# Designing a minibinder against the ADP-ribose pyrophosphatase YjhB

The target is the ADP-ribose pyrophosphatase YjhB, of the NUDIX family.

Target sequence: MGPAPQHHFGVYARIRDADRILLIHKTRGPYTGLLDLPGGSPEPGESWSDTLERELQEELGLHLATVGHFKPFALHVRTTSTGAPINFHHRGVFLDLPRPPTAPSTLVSPDTAGWQWFDTSTDDKTHLSPVVQAVLAL

Starting binder sequence: DKKLEKLDKAKEKVKEVFKEYPDDEDKVEKAQDAFFITAVELLNNEAFLKFFKKNEKKIDKYLENGKSMIDKLFEKLKKKLEKQ

Backbone model:
Amino acid sequence: MGPAPQHHFGVYARIRDADRILLIHKTRGPYTGLLDLPGGSPEPGESWSDTLERELQEELGLHLATVGHFKPFALHVRTTSTGAPINFHHRGVFLDLPRPPTAPSTLVSPDTAGWQWFDTSTDDKTHLSPVVQAVLAL
Amino acid sequence: DKKLEKLDKAKEKVKEVFKEYPDDEDKVEKAQDAFFITAVELLNNEAFLKFFKKNEKKIDKYLENGKSMIDKLFEKLKKKLEKQ
């Protein structure tokens, strides 16, 4: 009776500037309308660094060295951001990166309508994706 | 090797939870996720994640049917580590 299982694997960046992290505004999928980490799924033949370099350029117009120690997360999401039932197994890795040398640009992407700095010490966390919430708890 | 020992313990936890709570999908999934997390933290190895992604639909079926899928994943990963 419940929704069929869906699986997703992605590679993400936690880009930091002091207490702030760089997040994107999601426009589709189970996190529509929430703030999420920039990133996405590997294409065939890509390393995690390749994936992240490509996604950061596509979503934010950024060129960053994506070398480092990737950290894992695993989530089971049973309700979309709009309240619909889902059976979504979201696993992935993220890399901590420093503040970029240039400001991000807004590039048109199927998955995002923009970006913002999010202040982890003061800003309202009610619109963070489950991914951001899990990563901040680490 | 301490890395393989930690991964083996996480594998055995999956099997233990499945044996004791076979109908509790949440407990089984949490144990499987803990194995995934342990593997990535210890191995940081894209070969494991490619293997996991290739087999992810089987893992879902095994959650429903109680098979020893995790043993198969562990043995294949162990062989990849021994080649490195």

Every structure and effect described here comes from computational prediction rather than measurement.

## Step 1: E56P

The binder's E56, in helix 3, has no lasting contact with the target. With proline in its place, computed binding goes up, and this variant becomes the working design. P56 makes no lasting contact either, so the contacts do not explain the gain.

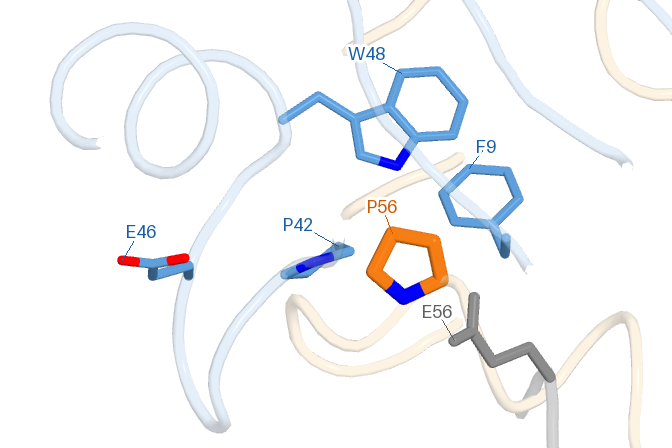
E56P near target F9, P42, E46 and W48, with the old binder laid onto the new pose (old side chain gray, new one orange, target residues blue). The close-ups each come from a single predicted structure, whose polar contacts are dashed; a bond that most other predictions lack is treated as absent in the text.

## Step 2: L49M/P56E

In helix 3, the binder's L49 rests against target S47 and W48, while P56 has no regular partner. The pair of swaps is predicted to weaken binding and is dropped. M49 keeps both contacts and adds target F9 and P42, and binder F52 also reaches F9. Undoing step 1 may outweigh these additions, though the two swaps are not tested separately here.

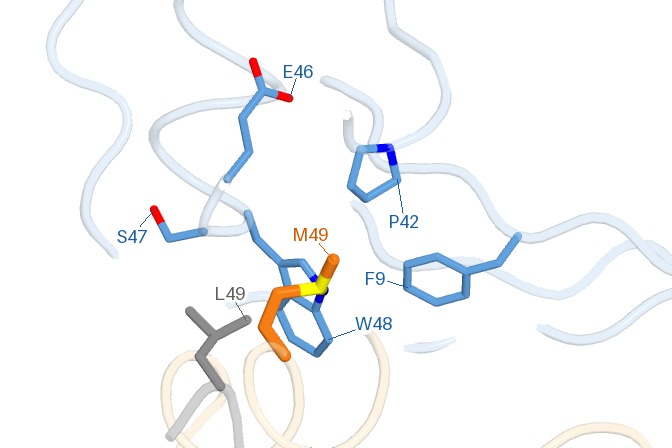
L49M beside target F9, P42, E46, S47 and W48.

## Step 3: E25K/V40I/N45P

The binder's loop residue E25 grazes target P5, N87 and H89, V40 in helix 2 lies against target W48 and P72, and N45 in helix 3 has no stable contact. Computed binding goes down sharply, and the working design stays. The variant cannot be placed reliably on the target. Charge reversal, crowding at position 40 or proline's constraint on the backbone could each contribute.

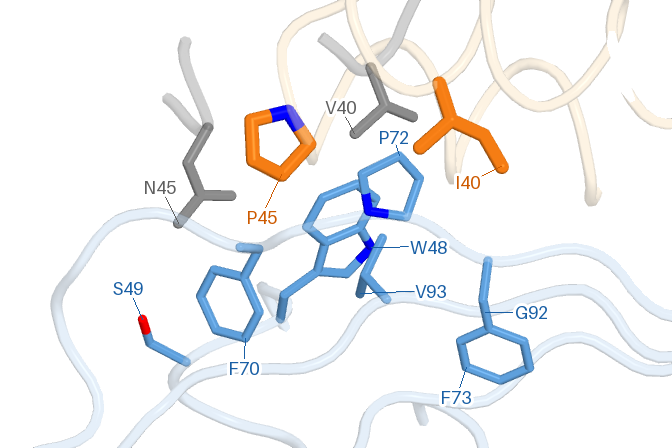
V40I and N45P among target W48, S49, F70, P72, F73, G92 and V93.

## Step 4: E41L/L49M/F52Y

Binder E41, in helix 2, touches target P72, L49 touches target S47 and W48, and F52 in helix 3 has no settled contact. This variant is predicted to bind better, and all three swaps are kept.

L41 stays on P72, M49 lies against target F9 and W48, and Y52 forms a hydrogen bond with target R91. The pose shifts: binder E29 trades target H89 for a salt bridge to R78, binder F36 gains target G92, and binder V40 exchanges target W48 for V93. Tyrosine's added hydroxyl plausibly helps, but the credit belongs to the set.

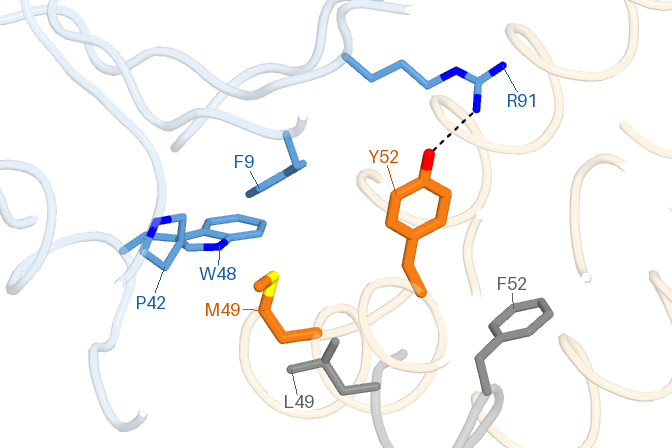
L49M and F52Y with target F9, P42, W48 and R91, the old binder laid onto the new pose.

## Step 5: L41M/N45Y

Binder L41 sits against target P72, and N45 now touches target W48. The swaps are predicted to destabilize the complex greatly, and neither is retained. No dependable pose emerges. A tyrosine ring may be too bulky beside W48, although the methionine could also be responsible.

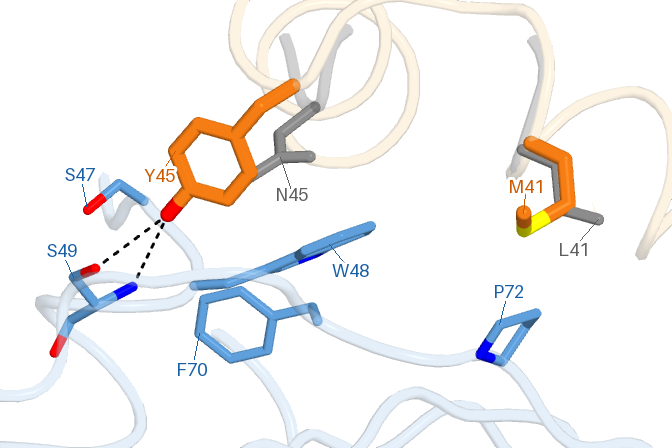
N45Y and L41M near target S47, W48, S49, F70 and P72.

## Step 6: E29D/N45D/K53F

In helix 2, binder E29 hydrogen-bonds to target H76 and forms a salt bridge with R78. In helix 3, N45 touches target W48 and K53 only brushes target P42. The combination is predicted to strengthen binding and becomes the working design.

D29 keeps the hydrogen bond to H76. D45 lies against target S47 and W48 and bonds to the W48 backbone, while F53 meets target F9. A carboxylate suits an exposed backbone NH, and one aromatic ring suits another, so either new interaction could underlie the gain.

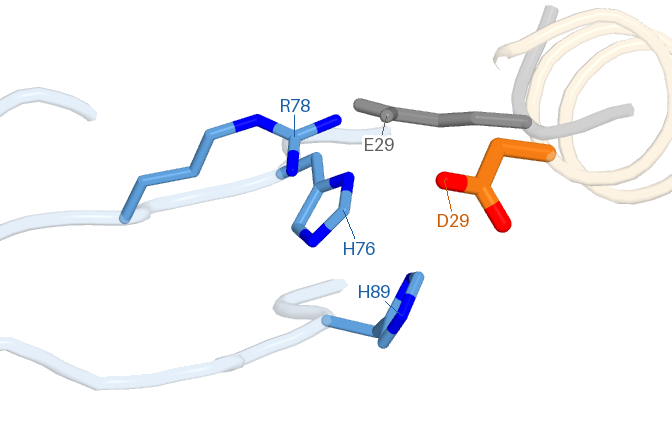
E29D beside target H76, R78 and H89.

## Step 7: D33E/D45E

Binder D33, in helix 2, touches target A74 and forms a salt bridge with R91, while D45 holds target S47 and W48. With each acid one carbon longer, computed binding goes up, and both swaps carry forward.

E33 gives up the salt bridge, lies along target A74 and L75, and bonds to the backbone of H76. E45 keeps the contacts of D45, while binder F48 loses target F9 and M49 loses target P42. The extra reach may let the two acids meet the target's backbone more comfortably.

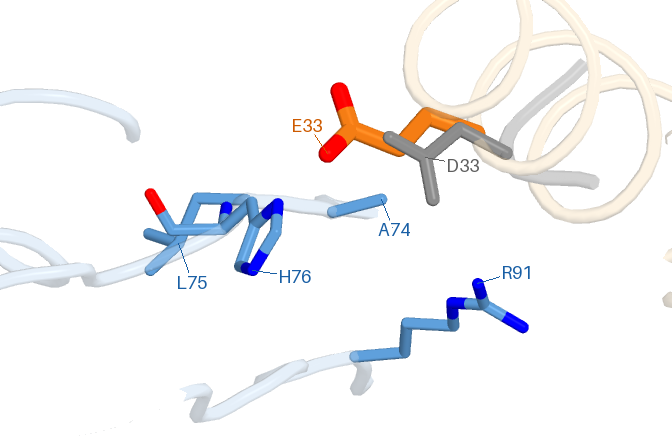
D33E with target A74, L75, H76 and R91.

## Step 8: E45D

The binder's E45 rests on target S47 and W48 and bonds to the W48 backbone. Shortening it is predicted to weaken binding greatly, so glutamate stays. D45 holds no lasting contact with the target. Aspartate did make these contacts in step 6, alongside binder D33, which suggests that the length needed at position 45 depends on the residue at 33.

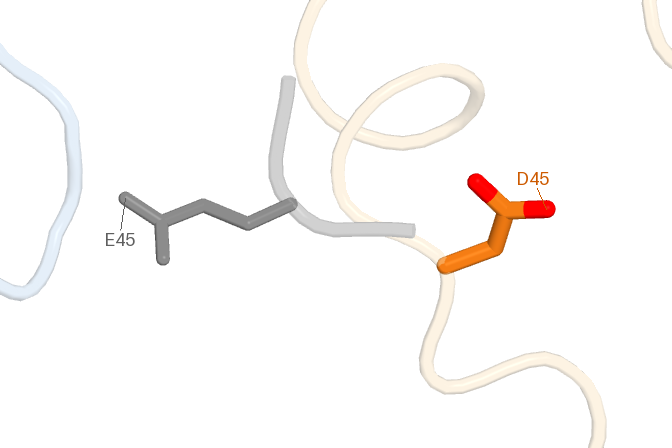
E45D with the old binder laid onto the new pose and no target residue close enough to draw.

## Step 9: E33W/E45D/F53A

Binder E33 and E45 bond to the target backbone at H76 and W48 respectively, and F53 touches target F9. The variant is predicted to bind far worse and is set aside. Its position on the target is uncertain. E45D was already costly alone, so the result says little about the bulky indole at 33 or the missing ring at 53.

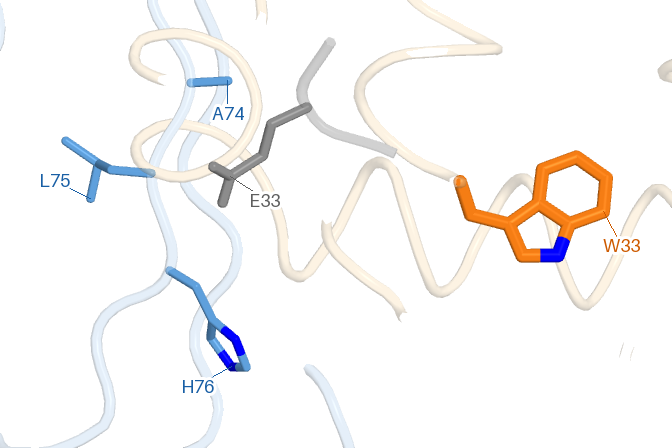
E33W near target A74, L75 and H76, with the variant laid onto the earlier design's pose.

## Step 10: E33K/L41I/E45L

Binder E33 contacts target A74, L75 and H76, L41 touches target P72, and E45 engages target S47 and W48. Computed binding goes down steeply, leaving the working design unchanged. There is no trustworthy pose to inspect. Neither a lysine nor a leucine side chain can accept a hydrogen bond, so both links to the target backbone are probably lost.

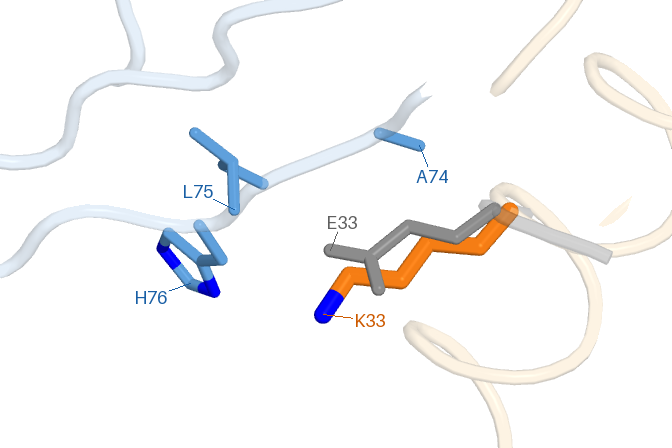
E33K beside target A74, L75 and H76.

## Step 11: F36L/E45H/M49N

In helix 2, binder F36 lies against target F9, R91 and G92. E45 holds target S47 and W48, and M49 touches target F9 and W48. These swaps are predicted to destabilize the complex severely and are discarded.

L36 touches target A74 and R91, H45 keeps the W48 backbone bond and reaches target F70, and N49 hydrogen-bonds to W48 and the backbone of target E46. Binder V40, F48 and Y52 gain aromatic neighbors, but E33 loses its backbone bond and L41 leaves target P72. Polar bonds at 49 may be a poor exchange for nonpolar cover over two rings.

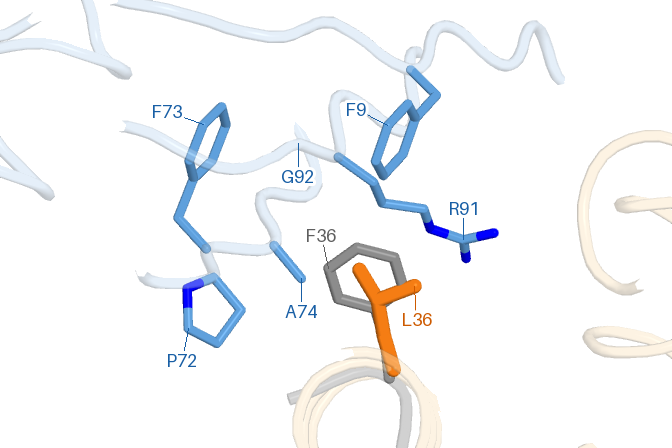
F36L among target F9, P72, F73, A74, R91 and G92.

## Step 12: F36M/P56E

Binder F36 contacts target F9, R91 and G92, while P56 has no consistent partner. The pair is predicted to stabilize the complex and enters the working design.

M36 lies against target A74 and R91, and E56 touches target H7 and makes a backbone hydrogen bond with R91. Binder F48 and Y52 settle onto target F9, and Q32 bonds to target H89. In exchange, binder D26 loses its salt bridge to target R78, and E33 leaves target A74 and L75. Flexible methionine may make room for helix 3 to approach, which could explain why glutamate now fits at 56 although proline was preferred in step 1.

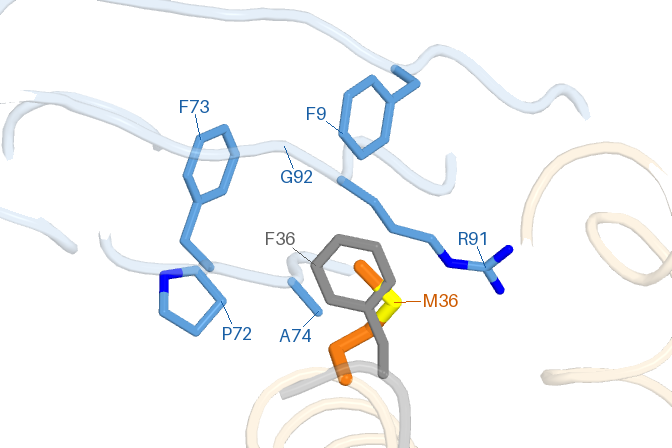
F36M among target F9, P72, F73, A74, R91 and G92.

## Step 13: D29E/D60K

Binder D29 bonds to target H76 and pairs with R78. D60, in helix 3, bonds to target H7 and H89 and pairs with R91. Computed binding goes far down, and both aspartates stay. The variant finds no convincing placement. Lysine at 60 would face a positively charged arginine, a likely cause, though D29E may contribute.

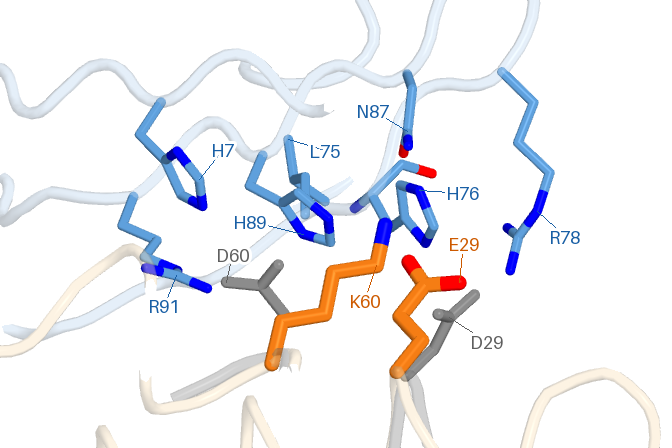
D60K and D29E near target H7, H76, R78, H89 and R91, with the variant laid onto the earlier design's pose.

## Step 14: E56P/K76E

Binder E56 touches target H7 and has a backbone bond with R91, whereas binder K76, in helix 4, has no persistent contact. The variant is predicted to bind much worse and is not kept.

P56 still touches H7, but the backbone bond disappears, along with the hydrogen bonds from binder Q32 and Y52 to R91 and the contact of I59 with it. Proline, helpful in the earlier setting, may disturb the helix geometry that this network needs. An effect of K76E cannot be excluded.

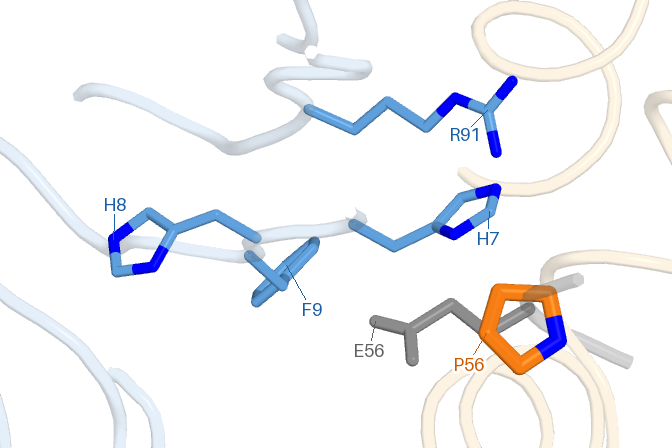
E56P beside target H7, H8, F9 and R91.

## Step 15: E45A/M49Y/Y52E

Binder E45 bonds to the target's W48 backbone, M49 touches target F9 and W48, and Y52 lies against F9 while bonding to target R91. The swaps are predicted to weaken binding drastically, and none is adopted. The pose is too uncertain to read, but removing the acid at 45 and the ring at 52 probably undermines two parts of the interface at once.

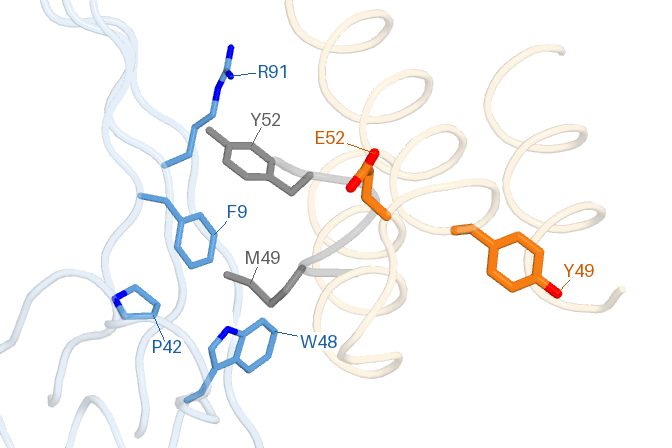
Y52E and M49Y near target F9, P42, W48 and R91, with the variant laid onto the earlier design's pose.

## Step 16: E45D/K57R

Binder E45 engages target S47 and W48, and K57 in helix 3 leans on target H7. Although both charges are preserved, computed binding goes down sharply, and the working design stands. No reliable placement is found. The shorter acid is the likelier cause, given step 8, and arginine's own effect remains unknown.

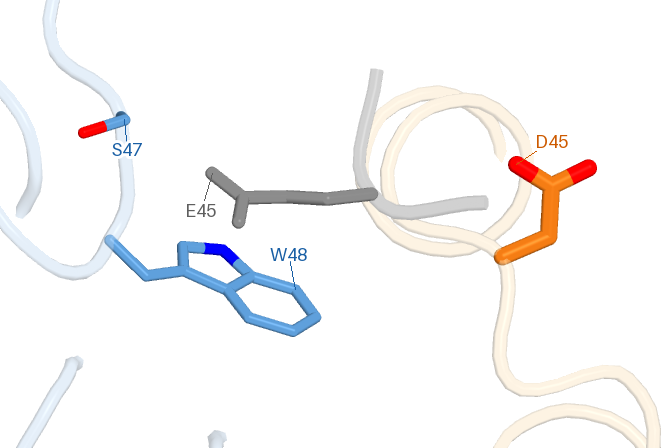
E45D near target S47 and W48, with the variant laid onto the earlier design's pose.

## Step 17: Q32N/E45I/E56K

From helix 2, binder Q32 hydrogen-bonds to target H89 and R91. E45 holds target S47 and W48, and E56 contacts target H7 and R91. The trio is predicted to destabilize the complex greatly and is dropped. Without a credible pose, the reasons are tentative: asparagine may fall short, isoleucine's side chain cannot hydrogen-bond, and lysine brings positive charge near R91.

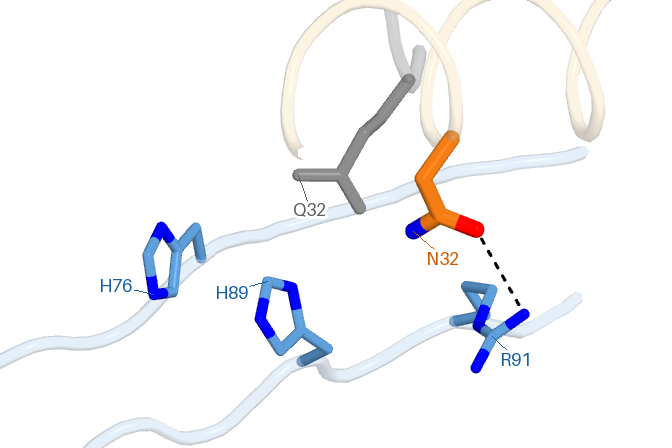
Q32N beside target H76, H89 and R91.

## Step 18: D29E/M49R/E56W

Binder D29 engages target H76 and R78, M49 covers target F9 and W48, and E56 meets target H7 and R91. This variant is predicted to bind far worse, so the working design is retained.

E29 preserves the contacts of D29, but R49 only skims target E46 and S47, and W56 keeps H7 without the bond to R91. Binder Q32 loses both hydrogen bonds and Y52 leaves F9, while D26, E33 and V40 regain earlier contacts. The losses suggest that the trouble lies mainly at 49 and 56.

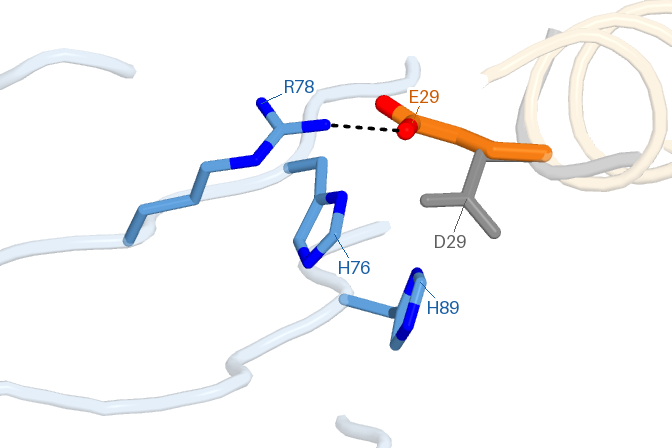
D29E with target H76, R78 and H89, the old binder laid onto the new pose.

## Step 19: E25D/E45K/D60E

Binder E25 has no lasting contact, E45 bonds to the target's W48 backbone, and D60 links target H7, H89 and R91. Computed binding goes down by a wide margin, and the swaps are discarded. The variant's pose is unresolved. Lysine cannot replace an acceptor at 45, and a longer acid at 60 may fit poorly among its partners.

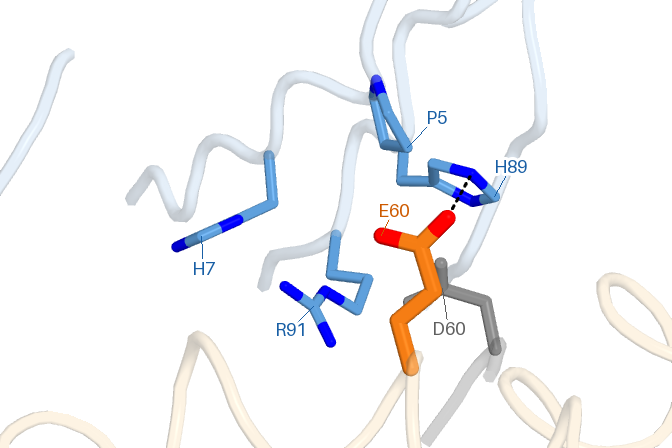
D60E among target P5, H7, H89 and R91.

## The final design and what the target favors

The best design is the one from step 12, which is predicted to bind far better than the start. It carries E29D/D33E/F36M/E41L/N45E/L49M/F52Y/K53F, with position 56 back at its original glutamate.

Final binder sequence: DKKLEKLDKAKEKVKEVFKEYPDDEDKVDKAQEAFMITAVLLLNEEAFMKFYFKNEKKIDKYLENGKSMIDKLFEKLKKKLEKQ

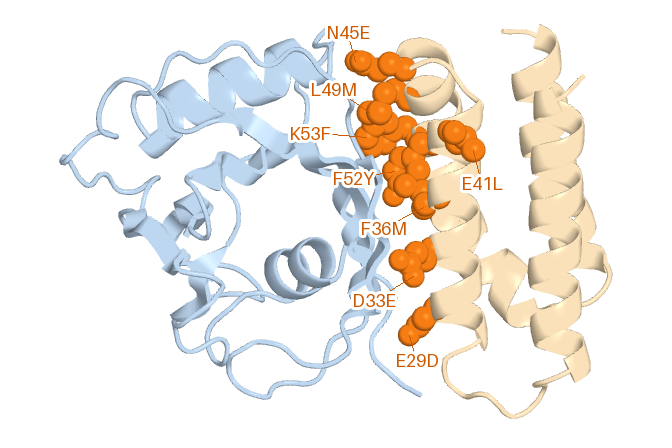
The whole final complex, with the target pale blue, the binder pale orange and side chains that differ from the start as orange spheres.

The predictions favor a nonpolar center built from binder helices 2 and 3. Aromatic rings at 48, 52 and 53 and methionine at 49 gather around target F9, with 48 and 49 also covering W48. Aliphatic side chains at 37 and 40 meet target P72, and methionine at 36 lies against target A74 and R91.

Around that center, they favor acids and hydrogen-bonding groups of suitable length. Binder D29 pairs with target H76 and R78, while Q32, Y52, E56 and D60 form a network around target R91, H7 and H89, flanked by binder K57 and I59. Glutamate at 45 reaches the target's W48 backbone and, with glutamate at 33, is strongly preferred to aspartate. Most other preferences rest on grouped swaps or modelled contacts and are less certain.

The predictions disfavor variants with lysine in place of the interface acids, a strongly polar side chain at 49, missing rings at 52 or 53, or proline at 56 once the network around target R91 has formed.